Target, a bacterial AraC effector-binding domain-containing protein: MLEPITITTEELINQRIIYVRFRGSYIEFRKQSRKLFKELFEFATAHNLIIPDETKVLTIYDDNPFITDGKNLRTSVAMTLSDDAKVIESGTICESSISGKFGVGHFELSAAQYGEAWQYMYQEWLFNDQAKPRDAVPFEMYLTEPAKNMRDKSLTDIYIPIL

Starting minibinder: MEEVLAAMDRDGSLVFIPLPGSMTDEQVRELREALIEKARRRGGEEAARAVEEANRELNEYMERLYRRR

Predicted complex (target, then binder):
Amino acid sequence: MLEPITITTEELINQRIIYVRFRGSYIEFRKQSRKLFKELFEFATAHNLIIPDETKVLTIYDDNPFITDGKNLRTSVAMTLSDDAKVIESGTICESSISGKFGVGHFELSAAQYGEAWQYMYQEWLFNDQAKPRDAVPFEMYLTEPAKNMRDKSLTDIYIPIL
Amino acid sequence: MEEVLAAMDRDGSLVFIPLPGSMTDEQVRELREALIEKARRRGGEEAARAVEEANRELNEYMERLYRRR
């Protein structure tokens, strides 16, 4: 069974991000996600927002599907910003911040293992008396390029909001 | 395919967690059953049934919103 390298507790304090929000089912998101990351990357490059080895890329699951119709679900692709970055929102690119406490699973993943990693964090960690869930949005953070095939591995952190 | 699950926190509260699209249907099913069993161990059949019913209601609600037949 897939297991994380380690699990830590992290607190974020006003971690600035820029993001592009997608509205639609998770199936539709997967079809569009490459375009959304491209749009985000082009904006960041044009505005000199990318800091080598520091800027992180995220996928954020913004909505509770229970109260939001599937075609109106929001999923965001995002990049972190440095504290001194200057951003004027433009078009579909928005700024926000992430704060609070997270259980963080640190994984090395192939392309087929992302679902198993989330299953572990929920089944074997969060709901195995390790923490209390916080009503906030979970996300993936890519420390290296996301794995594209079964032979490639990437370092990916899974952030679960906790109290 | 489910995009959210209901689970029971250790204080007996129902909570709802989003499911990333990278999880397969089998993984979601396994997680759902594990969460129901966890509730059963903590609060008996009543707790397990509450989680089961919450997940059933969630699926029916999503079906009504997403597509009507």
């Amino acid at each position: 069974m897939l297991e994380p390298i380690t699990i830590t507790t992290e607190e974020l304090i006003n971690q600035r991000i820029i993001y592009v929000r997608f509205r639609g089912s998770y199936i539709e998101f997967r079809k569009q996600s490459r375009k959304l990351f491209k749009e985000l990357f082009e904006f960041a490059t044009a505005h000199n927002l990318i800091i080598p080895d520091e800027t992180k890329v995220l996928t954020i699951y913004d909505d509770n599907p229970f109260i939001t119709d599937g075609k109106n679900l929001r999923t965001s692709v995002a990049m972190t910003l440095s504290d001194d970055a200057k951003v004027i929102e433009s078009g579909t690119i928005c700024e926000s911040s992430i704060s609070g406490k997270f259980g963080v699973g640190h994984f090395e993943l192939s392309a087929a293992q992302y679902g198993e990693a989330w299953q572990y964090m929920y089944q074997e960690w969060l709901f195995n008396d390790q923490a209390k869930p916080r009503d906030a949005v979970p996300f993936e953070m890519y420390l290296t390029e996301p794995a594209k095939n079964m032979r490639d591995k990437s370092l990916t952190d899974i952030y679960i909001p906790i109290l | 395919m489910e995009e959210v699950l209901a689970a029971m926190d250790r204080d007996g509260s129902l909570v709802f967690i989003p499911l990333p699209g990278s999880m397969t249907d089998e993984q979601v099913r396994e997680l759902r059953e594990a969460l129901i069993e966890k509730a059963r161990r903590r609060g008996g059949e009543e707790a397990a049934r509450a989680v089961e019913e919450a997940n059933r209601e969630l699926n029916e609600y999503m079906e009504r919103l997403y597509r009507r037949r």

All structures and outcomes below were predicted by a structural model, and none was measured.

## Mutant 1

With E3L, R10H and P20F, the binder ranked worse than the starting design. All three sites lay in loops. Glu3 had rested against target Tyr26 and Pro20 against target Tyr61 and Trp118, while Arg10 only grazed the surface. The mutant could not be placed reliably, perhaps because phenylalanine was too bulky for the proline's site.

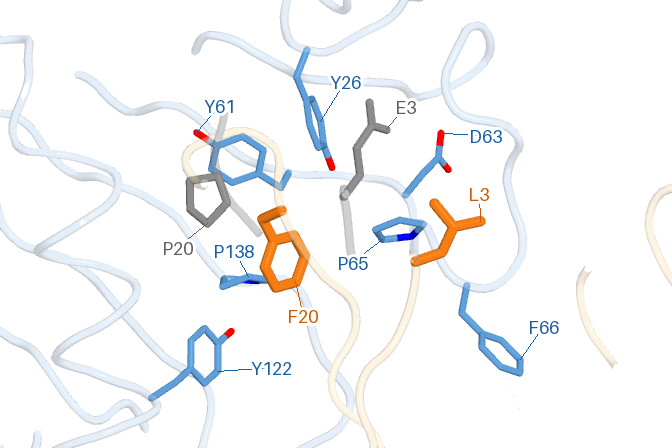
P20F and E3L near target Tyr26, Tyr61 and Tyr122, with old side chains in gray, new ones in orange and target residues in blue. These views use one predicted model apiece and draw its polar contacts as dashes; only those that persist from model to model count as bonds in the text.

## Mutant 2

The predicted effect of E3L, V15M and S22H was negative. Besides altering Glu3, these changes enlarged Val15, a second-strand residue against target Phe127 and Pro133, and Ser22, a loop residue against target Tyr114. No dependable complex emerged, so crowding was only a possible cause.

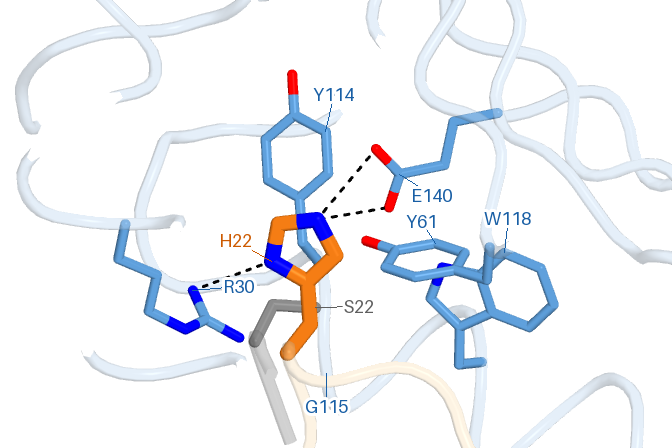
S22H beside target Tyr114, Gly115 and Trp118.

## Mutant 3

M8F and L19W made binding less likely, by the model. Met8 in the first strand had just brushed target Phe127, as loop residue Leu19 had target Tyr26 and Tyr122. The mutant's position was uncertain, and those light contacts may not have meant there was room for large rings.

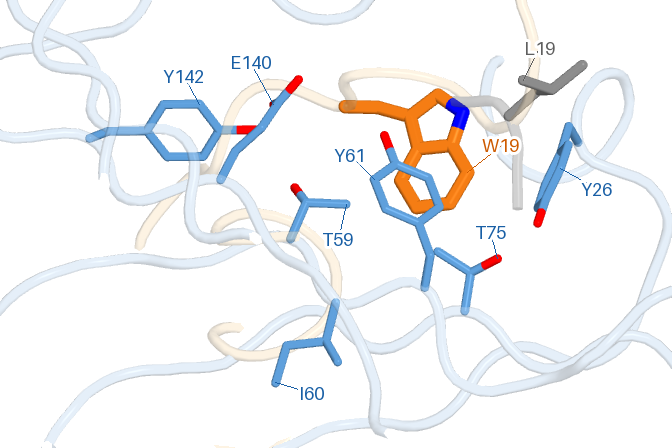
L19W laid onto the earlier design's pose, near target Tyr26, Tyr61 and Tyr142.

## Mutant 4

The pair F16Y and L31V ranked worse. Leu31 in the first helix had lain against target Tyr122 and Gln123, whereas Phe16 in the second strand hardly reached target Asn64. Valine is shorter than leucine and less suited to helices, which may have mattered, but the new contacts could not be resolved.

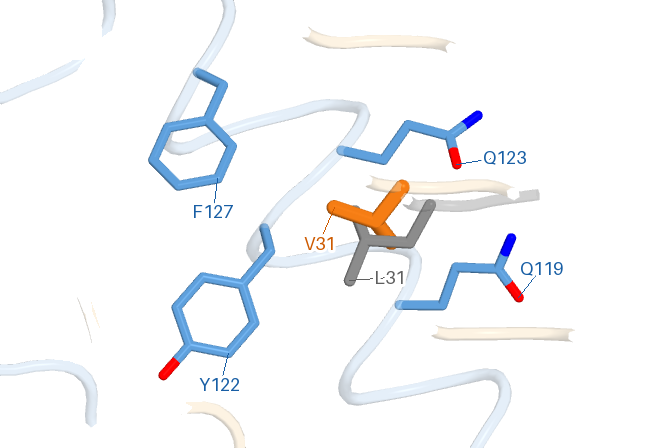
L31V among target Gln119, Tyr122, Gln123 and Phe127.

## Mutant 5

Combining D9I with Q27M had a negative predicted effect. Asp9 in the first strand had formed a salt bridge with target Lys132, and Gln27 in the first helix had met target Gly115 and Gln119. Both became nonpolar, which ruled out that bridge, and the model settled on no clear binding position.

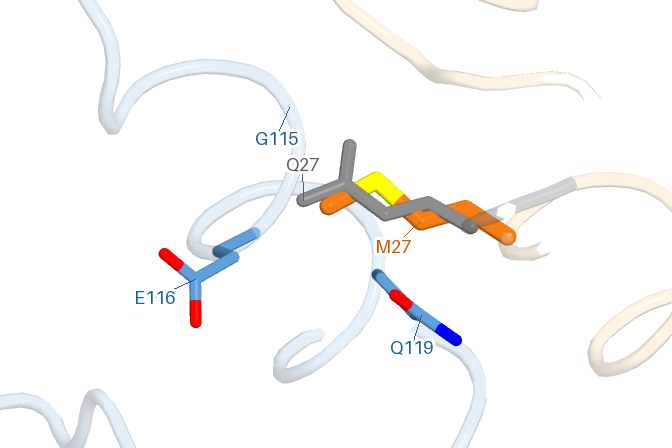
Q27M next to target Gly115, Glu116 and Gln119.

## Mutant 6

The mutant carrying V4I and M23V ranked worse, leaving the starting sequence as the best design so far. Val4 in the first strand had touched target Pro65, and loop residue Met23 had stretched across target Gly115, Trp118 and Gln119. Valine plausibly lacked methionine's reach, though there was no trustworthy structure to confirm this.

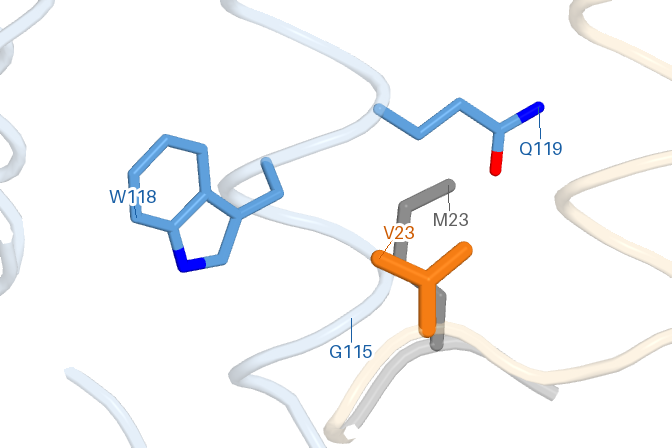
M23V with target Gly115, Trp118 and Gln119.

## Mutant 7

With Y66R and R68E, the binder ranked far better and became the best design so far. Both positions, near the end of the second helix, lacked steady target contacts before and after. Elsewhere, binder Pro18 gained a contact with target Asp63. The contacts did not explain so large an improvement, and neither change could be credited alone. Both were carried forward.

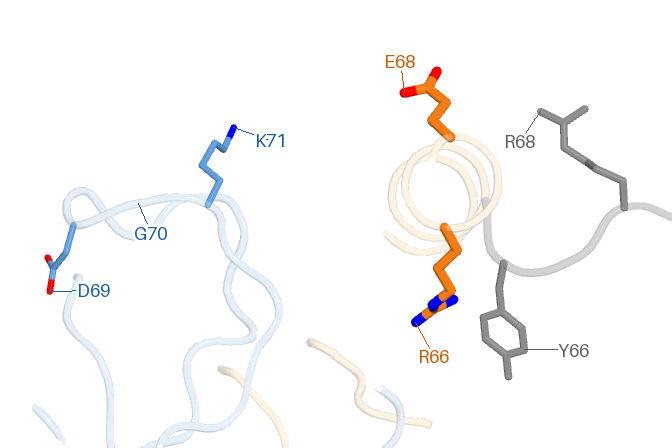
Y66R and R68E with target Asp69, Gly70 and Lys71.

## Mutant 8

Adding M1F and L19D made the design far less likely to bind, by the model. The terminal Met1 had held no steady contact, and Leu19 had lightly touched target Asp63. The mutant had no reliable placement. An aspartate so near that acidic residue may have been repelled.

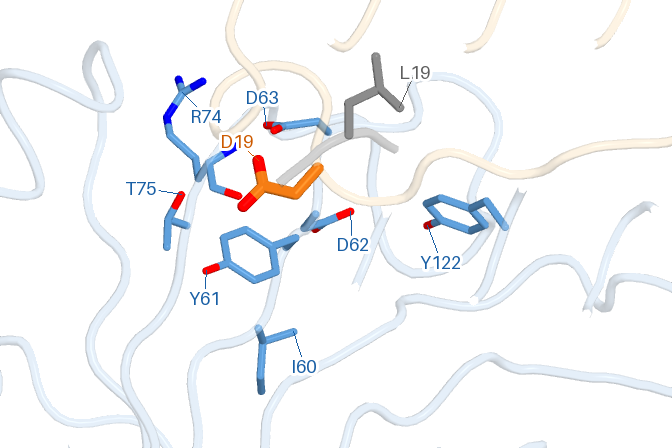
L19D laid onto the earlier design's pose, near target Tyr61, Asp62 and Asp63.

## Mutant 9

I17Q, Q27T and R69W had a strongly negative predicted effect. Ile17 in the second strand had packed against target Tyr122 and Phe127, and Gln27 against target Gly115 and Gln119. The terminal Arg69 had sat near a like charge, target Arg74. Any relief from removing that charge was perhaps outweighed by putting polar glutamine against aromatic rings, but the complex was too uncertain to tell.

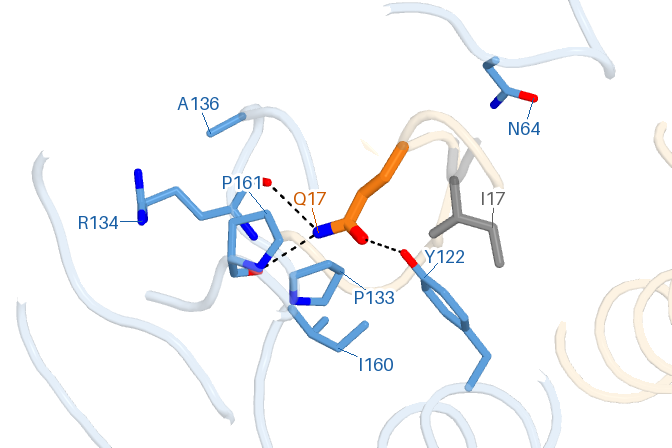
I17Q near target Asn64, Tyr122 and Pro133.

## Mutant 10

Together, L31T and K38R ranked far worse than the best design so far. In the first helix, Leu31 had covered target Tyr122 and Gln123, and Lys38 had hydrogen-bonded to target Asn128. No convincing pose remained. Like valine in mutant 4, threonine put a short, beta-branched side chain at position 31, suggesting that this shape fitted poorly.

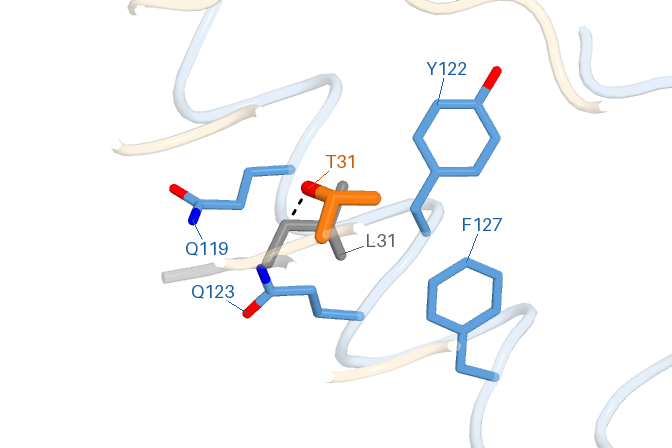
L31T beside target Tyr122, Gln123 and Phe127.

## Mutant 11

The predicted effect of S13E, G21Y and R66Y was positive, making this the best design so far. Loop residue Gly21 had only skimmed target Tyr26 and Tyr61. Tyr21 nestled against both, plus target Phe29 and Arg30, and made a backbone hydrogen bond with Arg30. A ring seemed well matched to this largely aromatic patch.

The restored Tyr66 now touched target Ser25 and Leu73, while position 13 in the second strand still made no steady contact. Binder Glu3 and Leu19 gained interactions with target Tyr26, and Arg10 with target Lys132, while Pro18 lost its contact with target Asp63. All three changes were carried forward, although their separate contributions were unknown.

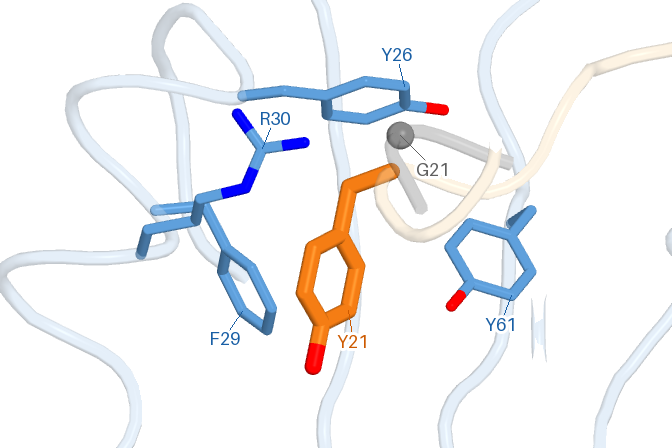
G21Y among target Tyr26, Phe29, Arg30 and Tyr61.

## Mutant 12

By the model, D9E and L31M left the design far less likely to bind. Glu9 lost the faint contacts Asp9 had made with target Lys132 and Pro133. Met31 still met target Tyr122, reached Phe127 and traded packing against Gln123 for a backbone hydrogen bond. The binder also shifted, gaining contacts with target Asp62, Asp63 and Asn64 while its Glu3 left target Tyr26 and Leu73 and its Val4 left target Pro65. That shift may have cost more than it supplied.

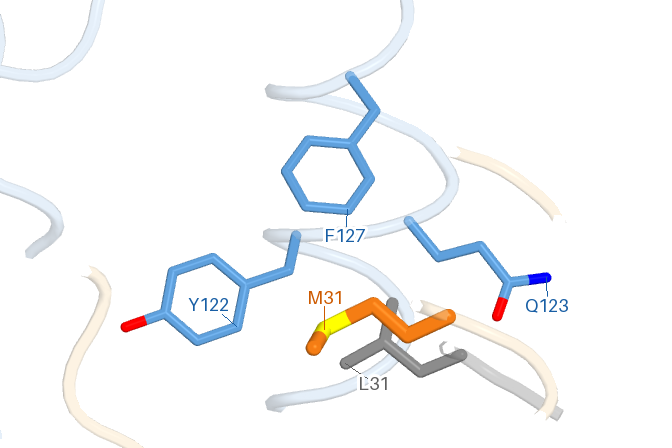
L31M with target Tyr122, Gln123 and Phe127.

## Mutant 13

F16Y, I17V and Y21K gave a mutant that ranked worse. Tyr16 kept the contact with target Phe66, and Val17 those with target Tyr122 and Phe127. Lys21 stayed in the aromatic patch, adding a salt bridge to target Asp63 and a hydrogen bond to target Thr75, but lost target Arg30. Binder Leu19 and Gln27 also came away from target Tyr122 and Gln119, respectively. The new polar bonds apparently did not repay the lost packing.

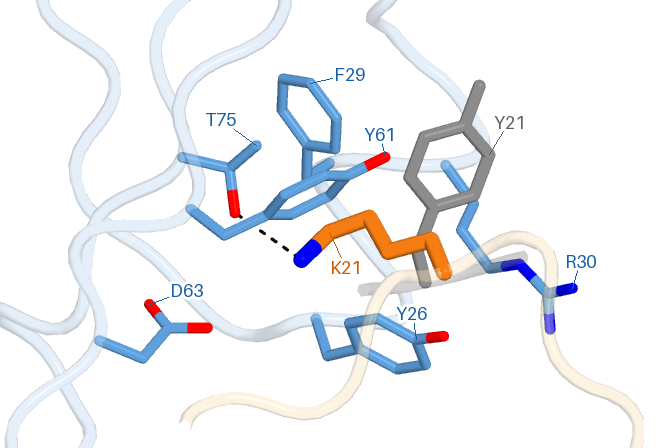
Y21K near target Tyr26, Arg30, Asp63 and Thr75.

## Mutant 14

For L19F, Q27K and R42F, the predicted effect was strongly negative. Leu19 had made a backbone hydrogen bond with target Tyr26 and touched target Tyr122. In the first helix, Gln27 had met target Gly115 and Gln119, and Arg42 had paired with target Asp129. The mutant could not be positioned with confidence, possibly owing to loop crowding or loss of that salt bridge.

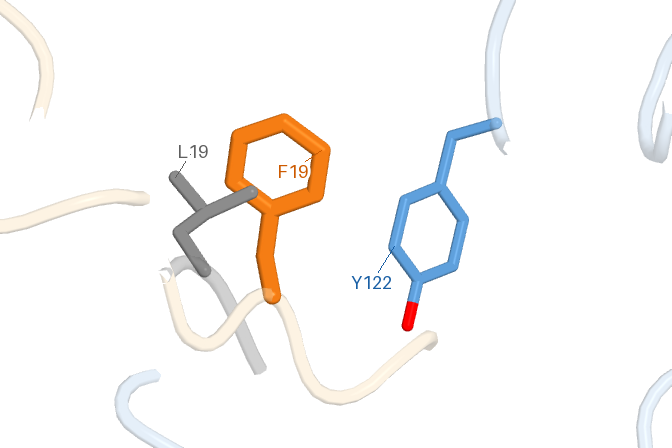
L19F beside target Tyr122.

## Mutant 15

After P18I, P20N and Y61N, the design ranked far worse. Pro18 had contacted target Pro138 and made a backbone hydrogen bond with target Tyr122, while Pro20 had lain against target Tyr61 and Trp118. The binder's own Tyr61, in the second helix, had touched target Pro65. Removing two prolines may have loosened the strand end and loop, and no well-defined complex was predicted.

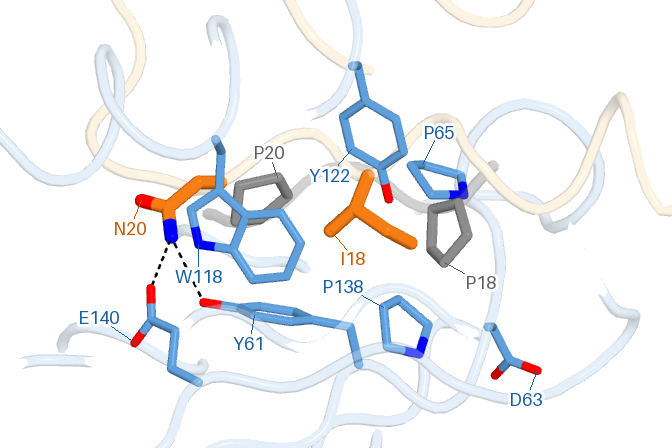
P18I and P20N near target Tyr61, Trp118, Tyr122 and Pro138.

## Mutant 16

The model judged binding less likely with I17L, R41E and Y61K. Leu17 retained target Tyr122 and Phe127, and position 41 in the first helix made no steady contact either way. Binder position 61 exchanged target Pro65 for packing and a hydrogen bond at target Phe66, and binder Leu58 also lost Pro65. Uncovering that proline may have outweighed new contacts from binder Arg42 and Leu65.

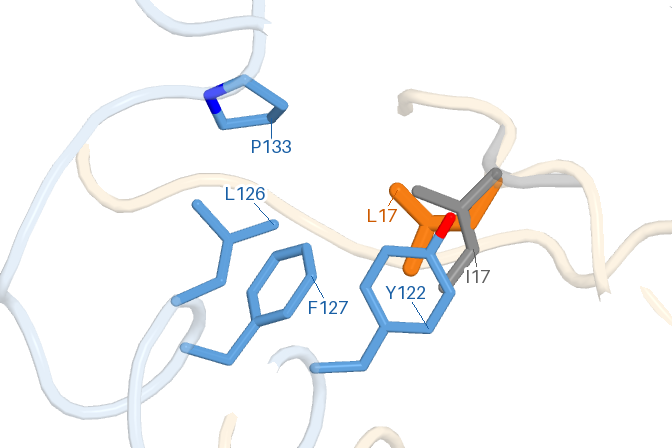
I17L among target Tyr122, Leu126, Phe127 and Pro133.

## Mutant 17

F16Y with L35K ranked far worse. Phe16 had rested against target Phe66, and Leu35 in the first helix against target Phe127. The mutant's placement was unreliable. Since Tyr16 had kept its contact in mutant 13, the likelier cause was a lysine charge in a hydrophobic site, though L35K was not tested alone.

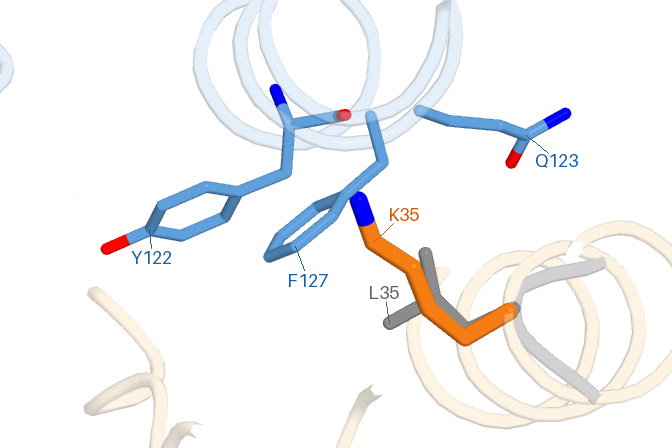
L35K laid onto the earlier design's pose, near target Tyr122, Gln123 and Phe127.

## The overall design

Mutant 11 ranked best overall and far better than the start, from which it differed by S13E, G21Y and R68E. Its interface was predicted with confidence.

Final sequence: MEEVLAAMDRDGELVFIPLPYSMTDEQVRELREALIEKARRRGGEEAARAVEEANRELNEYMERLYRER

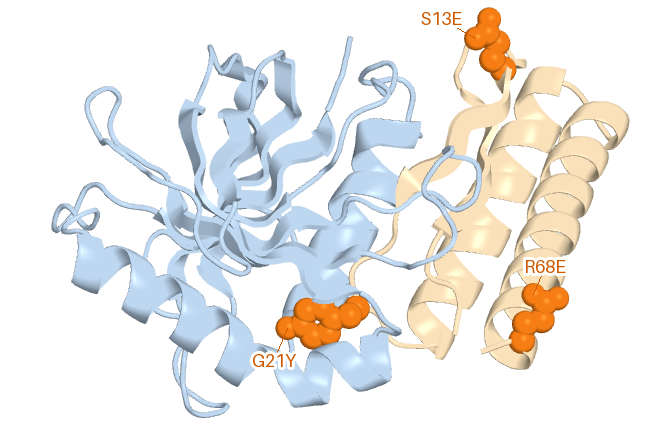
The whole final complex, with the target in pale blue, the binder in pale orange and side chains that differ from the start as orange spheres.

## What this target wants

The predictions favored hydrophobic side chains at binder Val15, Ile17, Leu31 and Leu35, around target Tyr122 and Phe127. They also favored a segment with Pro18, Leu19, Pro20, a small Ser22 and a long Met23, presenting Tyr21 to target Tyr26, Phe29, Arg30 and Tyr61. Binder Val4, Leu58, Tyr61 and Met62 covered target Pro65. Complementary charges completed the interface, with binder Asp11 facing target Lys132, and binder Lys38 and Arg42 facing target Asp129.

The predictions disfavored mutants with polar residues at binder positions 17, 31 or 35, valine or methionine at 31, large rings or an acid at 19, or replacements for the two prolines or Tyr61. Because every mutant combined changes, these preferences at single positions remain inferences.